# Minibinder variants against a HIT domain-containing protein

The target, a HIT domain-containing protein: MTATDCLFCKIAAGEIPATVVAQDDQFLAFRDINPQAPTHVLVIPREHVTSLNEAETADALGALLLFAKKIAGNEALAERGYRVVINTNADAGQTVFHLHAHILGGRVMRWPPG

The starting binder: SREIRRLLERLLRALLRDQPGNPNLPELIFIAMAYAFHYEYKAEAAGGDGAGRRRAIEKFRRFAERYEAILREAARKGWSFDQIFLRVVALGKQ

Here is the predicted structure of the unmutated complex.
């Protein structure tokens, strides 16, 4: 899927609207339109990476997780706790093939996951 | 809001009616839902400002009406997902 076909690339470009909670030159964080928790935020790299399988540098993945940590702090989840989820391919429920991390919080998170 | 939900439901029916079997129907639905969510959030963020709330609802109404018009034309002309999408994105920038 090319950038012209990718819904998350279009959100990052401002072509599809989103409720943005934070952004910088590498990342965009916006609220999920079908939230599964009181806080449900998606963090995406602006550059198109299809999934975790295609991510190739520790620096990019580290930066993604640190950005997610900052968002969780801004959502007042640092003390209560939150979950960061990256779904990879069909069994994990990935339906948009642009790497994204879910930040889930504001309630007790269940175990097992899924 | 109730009005945005009604408008979204009408738009989703038009999508299913005019684009049955389109392999990109999920993407077209996602776009409709993204705009509905966006304007619902703006309406709620207006708080007690009735004019701001009405403006957000009116913007979604105009978007939905124009999207439906694009879908009717797409059905007549056999437009691809890319042709539909480019026109819908242009609406969102207005």
């Amino acid at each position: 899927m090319t950038a012209t076909d990718c819904l998350f690339c279009k959100i990052a470009a401002g072509e599809i609207p989103a409720t943005v909670v934070a952004q910088d030159d590498q990342f965009l964080a916006f609220r999920d339109i079908n939230p599964q928790a009181p806080t449900h935020v998606l963090v995406i790299p602006r550059e198109h990476v299809t999934s975790l399988n295609e991510a190739e540098t520790a620096d990019a993945l580290g930066a993604l997780l640190l950005f997610a940590k900052k968002i969780a702090g801004n959502e007042a989840l640092a003390e209560r706790g939150y979950r960061v989820v990256i779904n990879t391919n069909a069994d994990a429920g990935q339906t948009v093939f642009h790497l994204h991390a879910h930040i889930l919080g504001g309630r007790v998170m269940r175990w097992p996951p899924g | 809001s109730r009005e945005i939900r009604r408008l979204l439901e009408r738009l989703l029916r038009a999508l299913l009616r005019d684009q049955p079997g389109n392999p990109n129907l999920p993407e077209l639905i996602f776009i409709a839902m993204a705009y509905a969510f966006h304007y619902e959030y703006k309406a709620e963020a207006a708080g007690g400002d009735g004019a701001g709330r009405r403006r957000a609802i009116e913007k979604f109404r105009r978007f939905a009406e124009r999207y439906e018009a694009i879908l009717r034309e797409a059905a007549r002309k056999g437009w691809s997902f890319d042709q539909i999408f480019l026109r819908v994105v242009a609406l969102g920038k207005q």

All structures and binding changes described here come from a computer model, not from measurement.

## Round 1: Tyr35→Phe, Tyr41→Gln

Do the binder mutations Tyr35→Phe and Tyr41→Gln tend to improve or spoil binding?

Prediction: They improve it greatly.

Both sit in the binder's helix 2. Tyr35 rests against target Pro17, while Phe35, lacking the hydroxyl, also reaches target Ile16. Gln41 replaces ring packing against target Thr19 with a hydrogen bond. In helix 4, binder Phe85 gains contact with target Asp5, and Val89 with target Lys10 and Ile16.

A nonpolar ring plausibly suits isoleucine and proline, and an amide suits threonine, but neither mutation is tested alone. Both carry forward into the current lead.

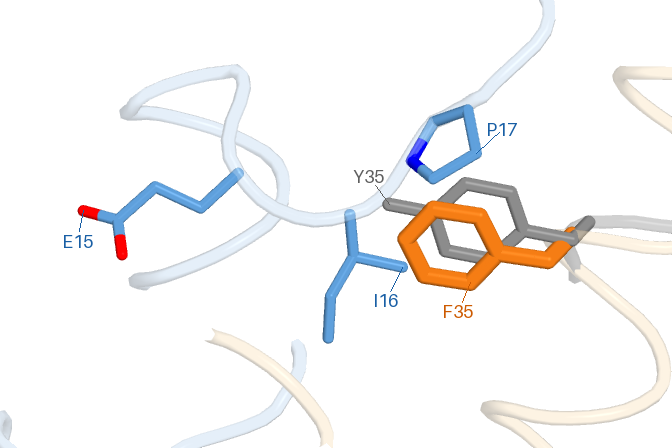
Tyr35→Phe beside target Glu15, Ile16 and Pro17, with the old side chain gray, the new one orange and target residues blue. The close-ups each come from a single predicted structure, whose polar contacts are dashed; only those that persist from model to model count as bonds in the text.

## Round 2: Phe37→Lys, His38→Val, Phe81→Asp

Does this variant bind less or more avidly than the current lead?

Prediction: Far less avidly.

In the current lead, Phe37 lies against target Ile33, His38 against target Pro17, and Phe81, in helix 4, against target Asp5. The variant cannot be placed reliably, so its contacts are unknown. Asp81 might repel the target's aspartate, although the three effects cannot be separated. The current lead stays.

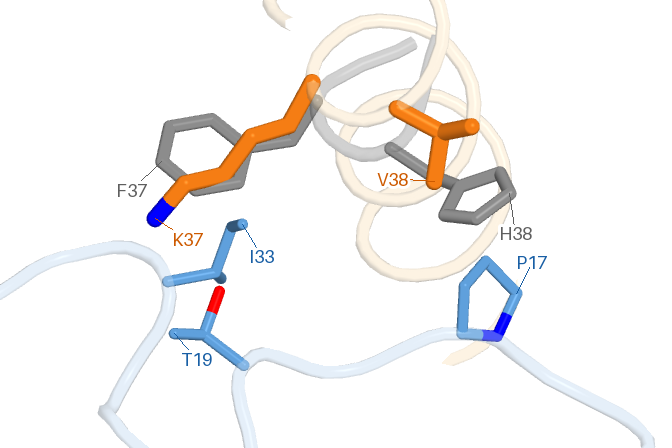
Phe37→Lys and His38→Val with target Pro17, Thr19 and Ile33.

## Round 3: Phe30→Tyr, Phe85→Asn

With Phe30→Tyr and Phe85→Asn, would you call the result a stronger or weaker binder?

Prediction: Much weaker.

Binder Phe30, in helix 2, covers target Leu7, Ile11 and Ile33, while binder Phe85 meets target Asp5, Leu7 and Lys10. No dependable complex emerges for the variant. Tyrosine preserves a ring whereas asparagine removes one, making position 85 the likelier cause. The pair is dropped.

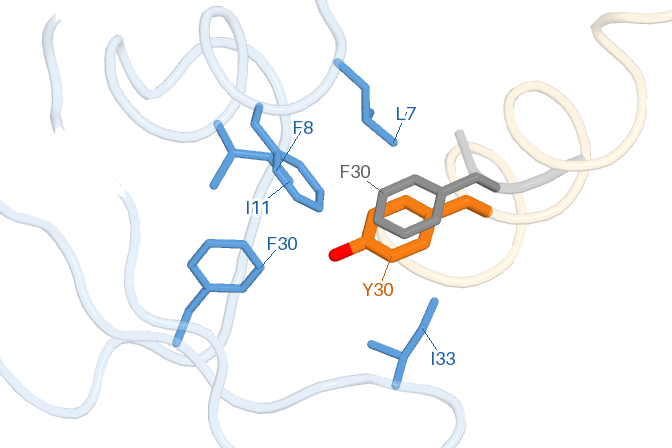
Binder Phe30→Tyr among target Leu7, Phe8, Ile11 and Ile33.

## Round 4: Phe35→Val, Phe81→Val

Before Phe35→Val and Phe81→Val go on the order sheet, do they hurt binding?

Prediction: Yes, binding suffers badly.

The binder loses the ring over target Ile16 and Pro17 and the ring beside target Asp5, and its placement becomes uncertain. Valine is also nonpolar, so the shortfall may be one of reach or shape at either site. Both phenylalanines stay.

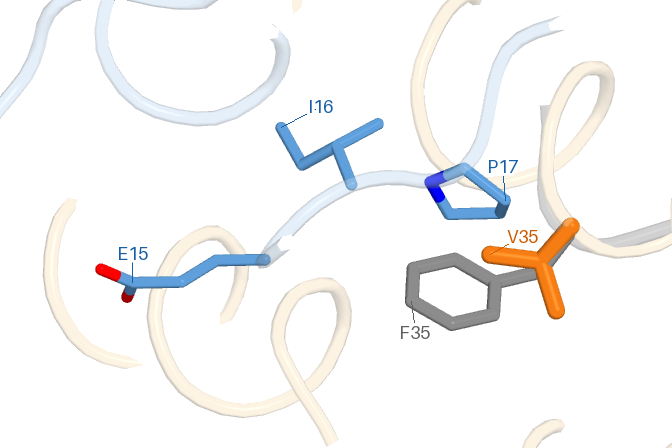
Phe35→Val, laid onto the earlier design's pose, near target Glu15, Ile16 and Pro17.

## Round 5: Ala34→Phe, Gln41→His

Would swapping the current lead for this variant improve our hit?

Prediction: No, a major setback.

Binder Ala34, in helix 2, just grazes target Ile16, Pro17 and Ile33. A phenyl ring may be too bulky for that space, and histidine may not reproduce Gln41's hydrogen bond to target Thr19. Without a trustworthy model of the complex, both ideas remain inferences. Neither mutation is kept.

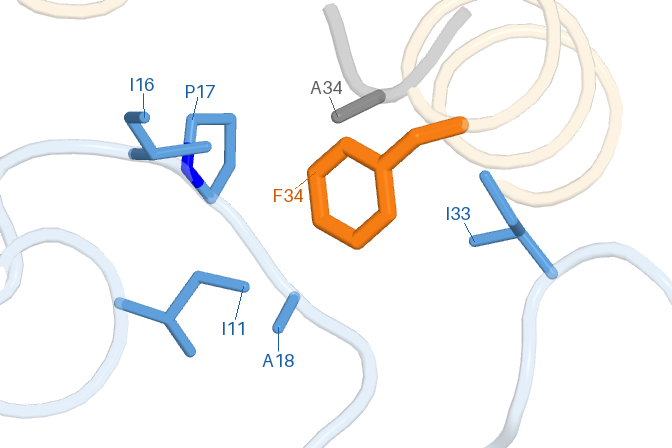
Ala34→Phe with target Ile11, Ile16, Pro17 and Ile33.

## Round 6: Met33→Tyr, Ala34→Leu, Val89→Trp

What is the verdict on these three mutations?

Prediction: Strongly detrimental.

Binder Met33 brushes target Ile33 and Asn34, its neighbour Ala34 makes only light contact, and Val89 nestles against target Lys10, Glu15 and Ile16. Every replacement adds bulk, and no convincing bound arrangement results. Crowding is a reasonable guess, particularly as both variants enlarging Ala34 fare poorly. The current lead stands.

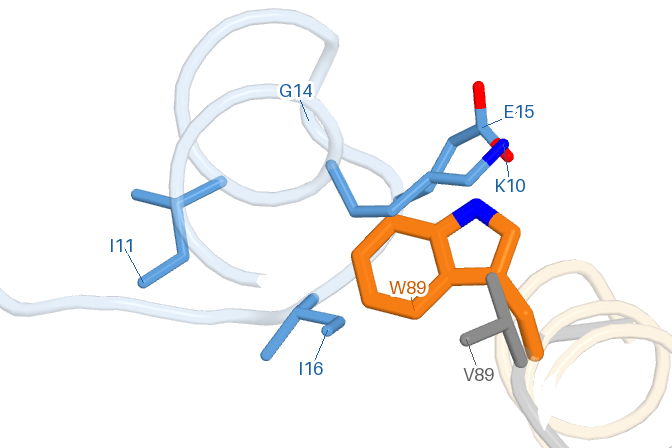
Val89→Trp, laid onto the earlier design's pose, near target Lys10, Glu15 and Ile16.

## Round 7: Gln41→Trp, Lys93→His

Do Gln41→Trp and Lys93→His tend to improve or spoil binding?

Prediction: They spoil it severely.

A large ring replaces the amide bonded to target Thr19. In helix 4, binder Lys93 lies against target Glu15, and a shorter, mostly neutral histidine probably complements that acid less well. The variant's position on the target is unresolved, leaving either mutation suspect, and both are discarded.

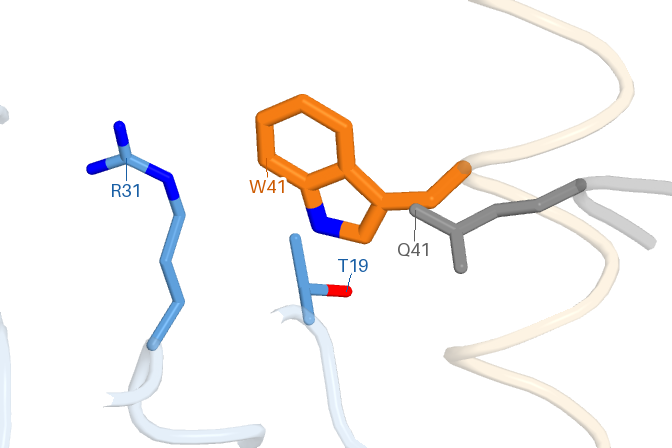
Gln41→Trp beside target Thr19 and Arg31.

## Round 8: Phe30→Glu, Phe85→Gly

With Phe30→Glu and Phe85→Gly, does the binder hold the target less or more avidly?

Prediction: Much less avidly.

Both original rings touch target Leu7. Glutamate would bring charge to the target's nonpolar Leu7, Ile11 and Ile33 patch, while glycine removes a side chain and may loosen helix 4. There is no reliable structure to distinguish these explanations. The current lead is unchanged.

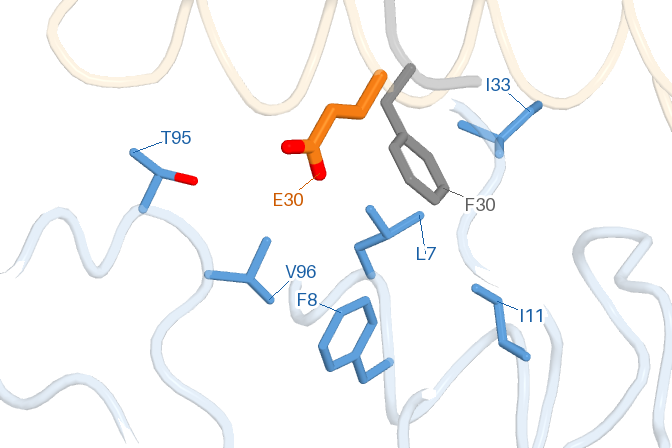
Phe30→Glu among target Leu7, Phe8, Ile11 and Ile33.

## Round 9: Phe37→Asn, His38→Asp, Phe81→His

Would these three mutations make a stronger or weaker binder?

Prediction: Weaker.

Binder Asn37 and Asp38 still meet target Ile33 and Pro17, respectively, but His81 loses the steady contact with target Asp5. Binder Leu86 now touches that aspartate, while Phe85 leaves target Lys10 and Val89 leaves target Ile16. The losses cluster in helix 4, suggesting that it sits less snugly. The variant is set aside.

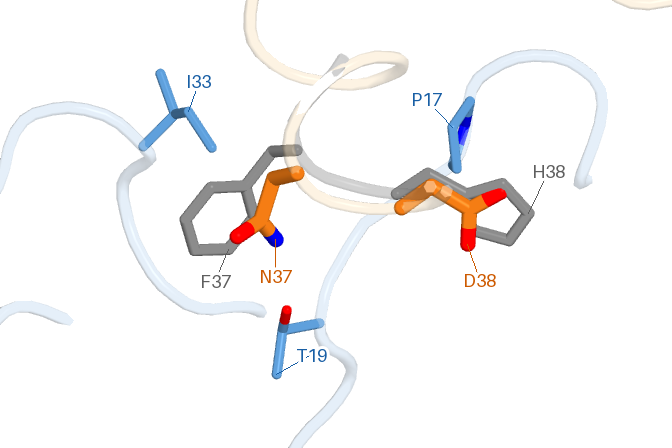
Phe37→Asn and His38→Asp with target Pro17, Thr19 and Ile33.

## Round 10: Phe35→Arg, Phe85→Met

Before we order Phe35→Arg with Phe85→Met, does the pair hurt binding?

Prediction: Yes, very much.

Arginine puts a charge where Phe35 covers nonpolar target Ile16 and Pro17. Methionine offers a flexible chain where Phe85 presents a flat face to target Asp5, Leu7 and Lys10. Either could explain why the variant finds no credible fit, and both rings are retained.

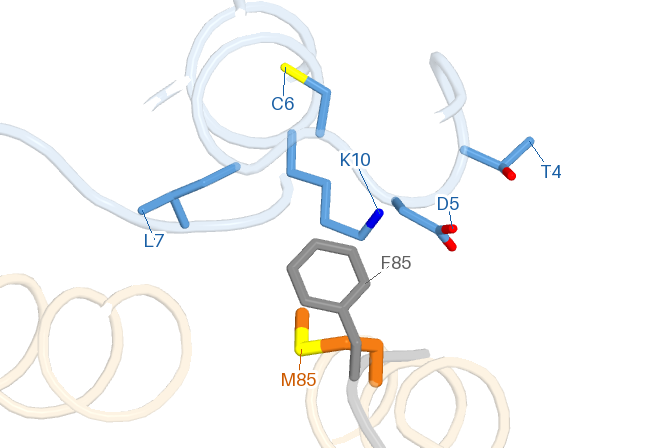
Phe85→Met near target Asp5, Cys6, Leu7 and Lys10.

## Round 11: Met33→Glu, Gln41→Lys

Would adopting Met33→Glu and Gln41→Lys improve our hit?

Prediction: No, it is a lateral change.

Binder Glu33 skims target Ile33 and Asn34, as methionine does. Lys41 gives up the hydrogen bond to target Thr19 and finds no lasting partner. Binder Phe30 gains target Phe8, while Val89 loses target Lys10. The hydrogen bond thus appears dispensable, at least in this combination. The current lead remains.

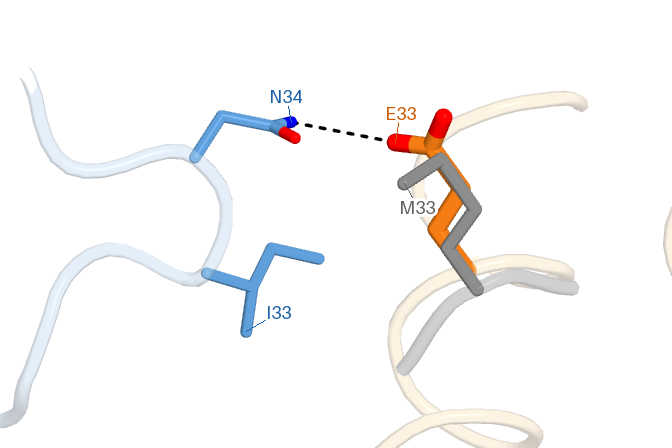
Binder Met33→Glu beside target Ile33 and Asn34.

## Round 12: Phe30→Glu, Gln41→Leu, Asp82→Lys

What is the verdict on this trio?

Prediction: Detrimental.

Binder Glu30 keeps target Leu7 but loses Ile11 and Ile33, and binder Glu27 and Ile31 slip off that leucine. Leu41 merely grazes target Thr19, with no hydrogen bond. In helix 4, Lys82 rests against target Asp5, removing a close pairing of negative charges. Any relief there seems outweighed by the lost contacts, and the variant is dropped.

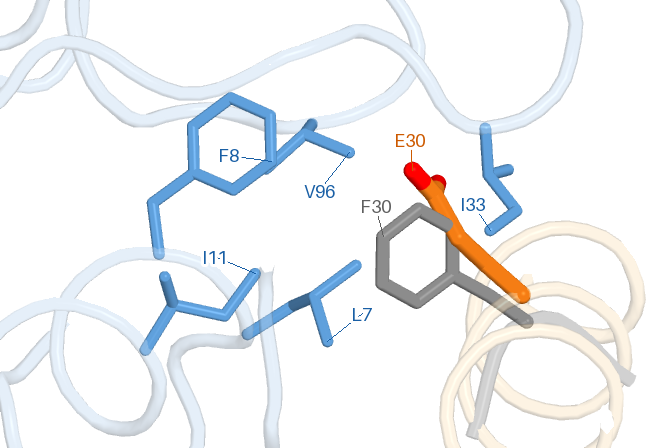
Phe30→Glu with target Leu7, Ile11, Ile33 and Val96.

## Round 13: Phe30→Tyr, Asp82→Lys

Do Phe30→Tyr and Asp82→Lys tend to improve or spoil binding?

Prediction: They improve it.

Binder Tyr30 preserves the ring's contacts with target Leu7, Ile11 and Ile33. Lys82 only brushes target Thr4 and Asp5, so any contribution may come from ending Asp82's repulsion. Binder Phe85 gains target Ile16, while Ile31 loses target Leu7.

The credit cannot be divided, but tyrosine's acceptance here points to Phe85→Asn as the trouble in round 3. Both new mutations join the current lead.

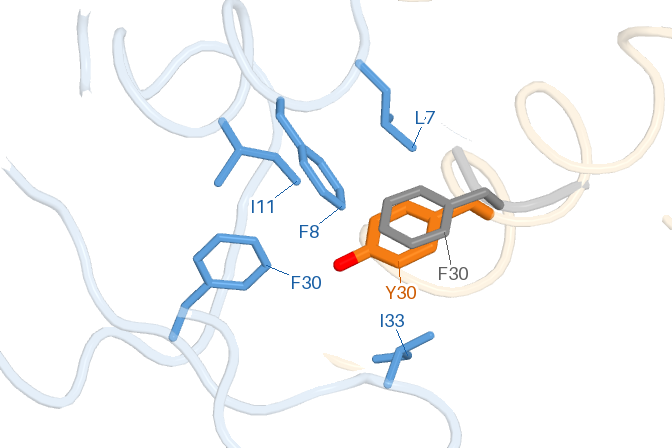
Binder Phe30→Tyr with the target's Leu7, Ile11, Phe30 and Ile33.

## Round 14: Phe37→Lys, Leu86→Met

Does this variant bind less or more avidly than the current lead?

Prediction: About equally avidly.

Binder Lys37 leans on target Ile33 as phenylalanine does, presumably through its hydrocarbon stem. In helix 4, Met86 settles against target Thr4, where leucine only skims Thr4 and Lys10. Position 37 apparently needs no ring, which shifts suspicion in round 2 toward positions 38 and 81. Neither mutation carries forward.

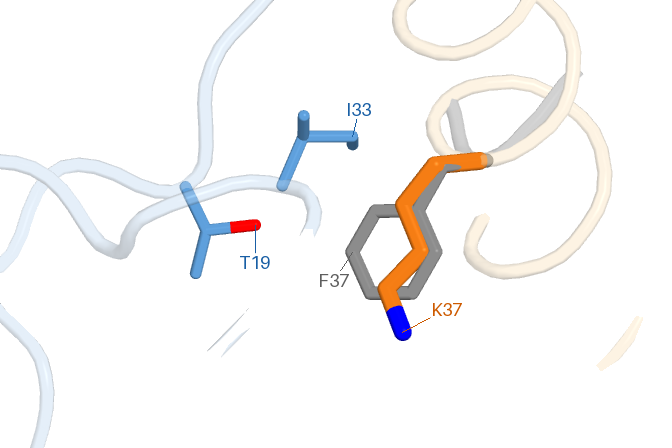
Phe37→Lys near target Thr19 and Ile33.

## Round 15: Gln41→Glu, Phe85→Tyr

If Gln41→Glu and Phe85→Tyr were made, would the binder be stronger or weaker?

Prediction: Far weaker.

Glu41 loses the hydrogen bond to target Thr19. Tyr85 hydrogen-bonds to the backbone of target Asp5 and Leu7 and still lies against Asp5, but gives up packing with Leu7, Lys10 and Ile16. Binder Lys82 gains a salt bridge to target Asp5. However, binder Val89 leaves target Ile16, and binder Lys93 loses its salt bridge to target Glu15 and approaches the like-charged Lys10.

The new polar bonds may come at the price of shifting helix 4, though Glu41 could also contribute. The current lead stays.

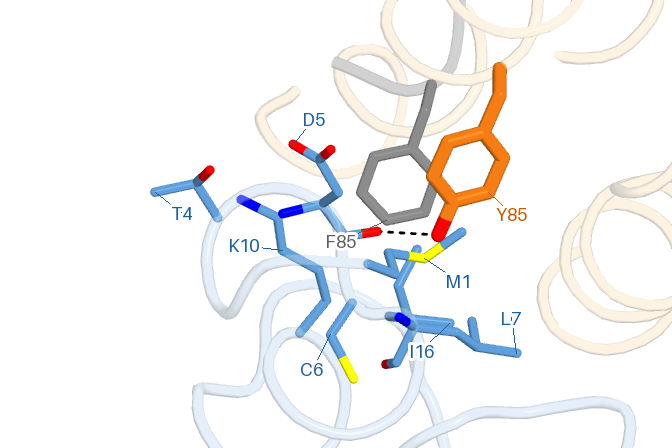
Phe85→Tyr among target Asp5, Leu7, Lys10 and Ile16.

## Round 16: Tyr30→Leu, His38→Trp, Phe81→Asn

Before these three go on the order sheet, do they hurt binding?

Prediction: Yes, it suffers heavily.

Leucine removes the ring spanning target Leu7, Ile11 and Ile33, tryptophan adds bulk at target Pro17, and asparagine replaces a ring lightly touching target Asp5. The modelled complex is too uncertain to show which matters most. None is kept.

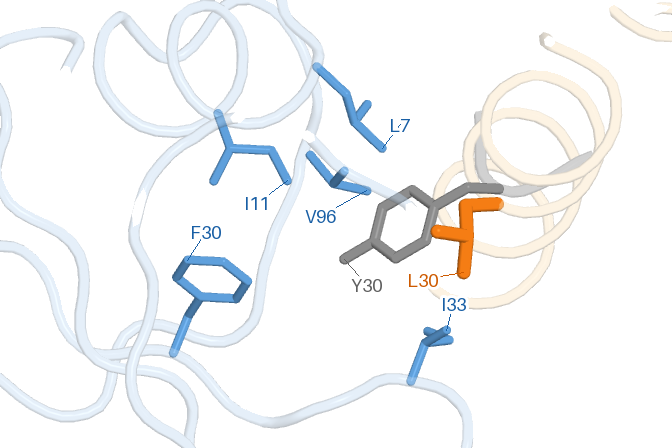
Binder Tyr30→Leu with target Leu7, Ile11, Phe30 and Ile33.

## Round 17: Met33→Lys, Phe37→Val, Lys82→Thr

Would trading the current lead for this variant improve our hit?

Prediction: Yes, an improvement.

Binder Lys33 maintains the packing that Met33 now makes with target Ile33, while Val37 loses Phe37's contact there. Thr82 both rests against target Asp5 and hydrogen-bonds to it, where lysine hardly engages. A short hydroxyl side chain suits a nearby carboxylate and may explain the gain, though it is not tested alone. All three enter the current lead.

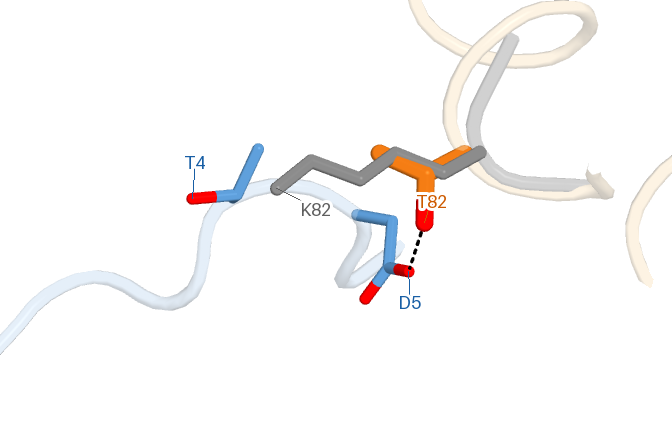
Lys82→Thr beside target Thr4 and Asp5.

## Round 18: Tyr30→Ala, Phe81→Ile

What is the verdict on Tyr30→Ala with Phe81→Ile?

Prediction: Highly detrimental.

Binder Ala30 scarcely reaches target Leu7 and loses Ile11 and Ile33, while Ile81 fails to keep Phe81's contact with target Asp5. Binder Ile31 regains target Leu7, apparently too little to make up for the missing rings. Neither mutation is adopted.

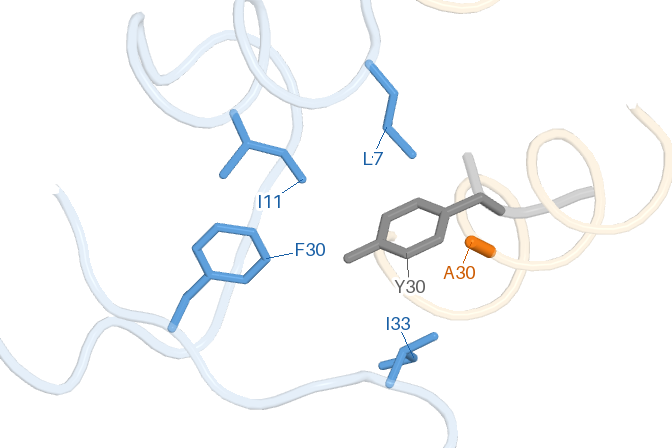
Binder Tyr30→Ala with target Leu7, Ile11, Phe30 and Ile33.

## The final design and what this target wants

The best design overall comes from round 17 and is predicted to bind far better than the start. Relative to the start, it carries Phe30→Tyr, Met33→Lys, Tyr35→Phe, Phe37→Val, Tyr41→Gln and Asp82→Thr, and its interface is modelled with confidence.

The final binder: SREIRRLLERLLRALLRDQPGNPNLPELIYIAKAFAVHYEQKAEAAGGDGAGRRRAIEKFRRFAERYEAILREAARKGWSFTQIFLRVVALGKQ

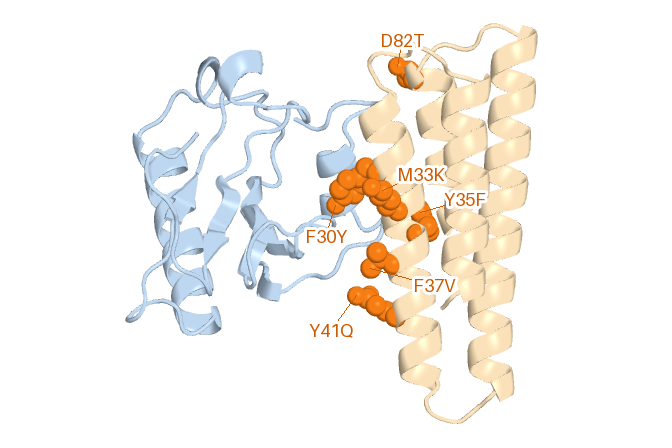
The final complex, with the target pale blue, the binder pale orange and side chains that differ from the start as orange spheres.

Because every round combines mutations, preferences at single positions are inferences. On binder helix 2, the predictions favor an aromatic ring at 30 over target Leu7, Ile11 and Ile33, and phenylalanine at 35 over target Ile16 and Pro17. Binder Ile31 and His38 support that packing, with a small alanine at 34. Glutamine at 41 offers a hydrogen bond to target Thr19, although lysine appears tolerated. Binder positions 33 and 37 are more permissive and can accept charge.

On helix 4, the predictions favor Phe81 and a small hydrogen-bond donor, Thr82, beside target Asp5. Binder Phe85 spans target Asp5, Cys6, Leu7, Lys10 and Ile16, Leu86 meets target Thr4, and compact Val89 fits against target Lys10 and Ile16.

The predictions argue against an acidic or tiny side chain at binder position 30, bulk at 34, a short or charged residue at 35, and a negative charge at 82. Every variant replacing His38, Phe81 or Phe85 is predicted to bind worse, even one that gains hydrogen bonds, so the favored designs add polar contacts while leaving that ring packing intact.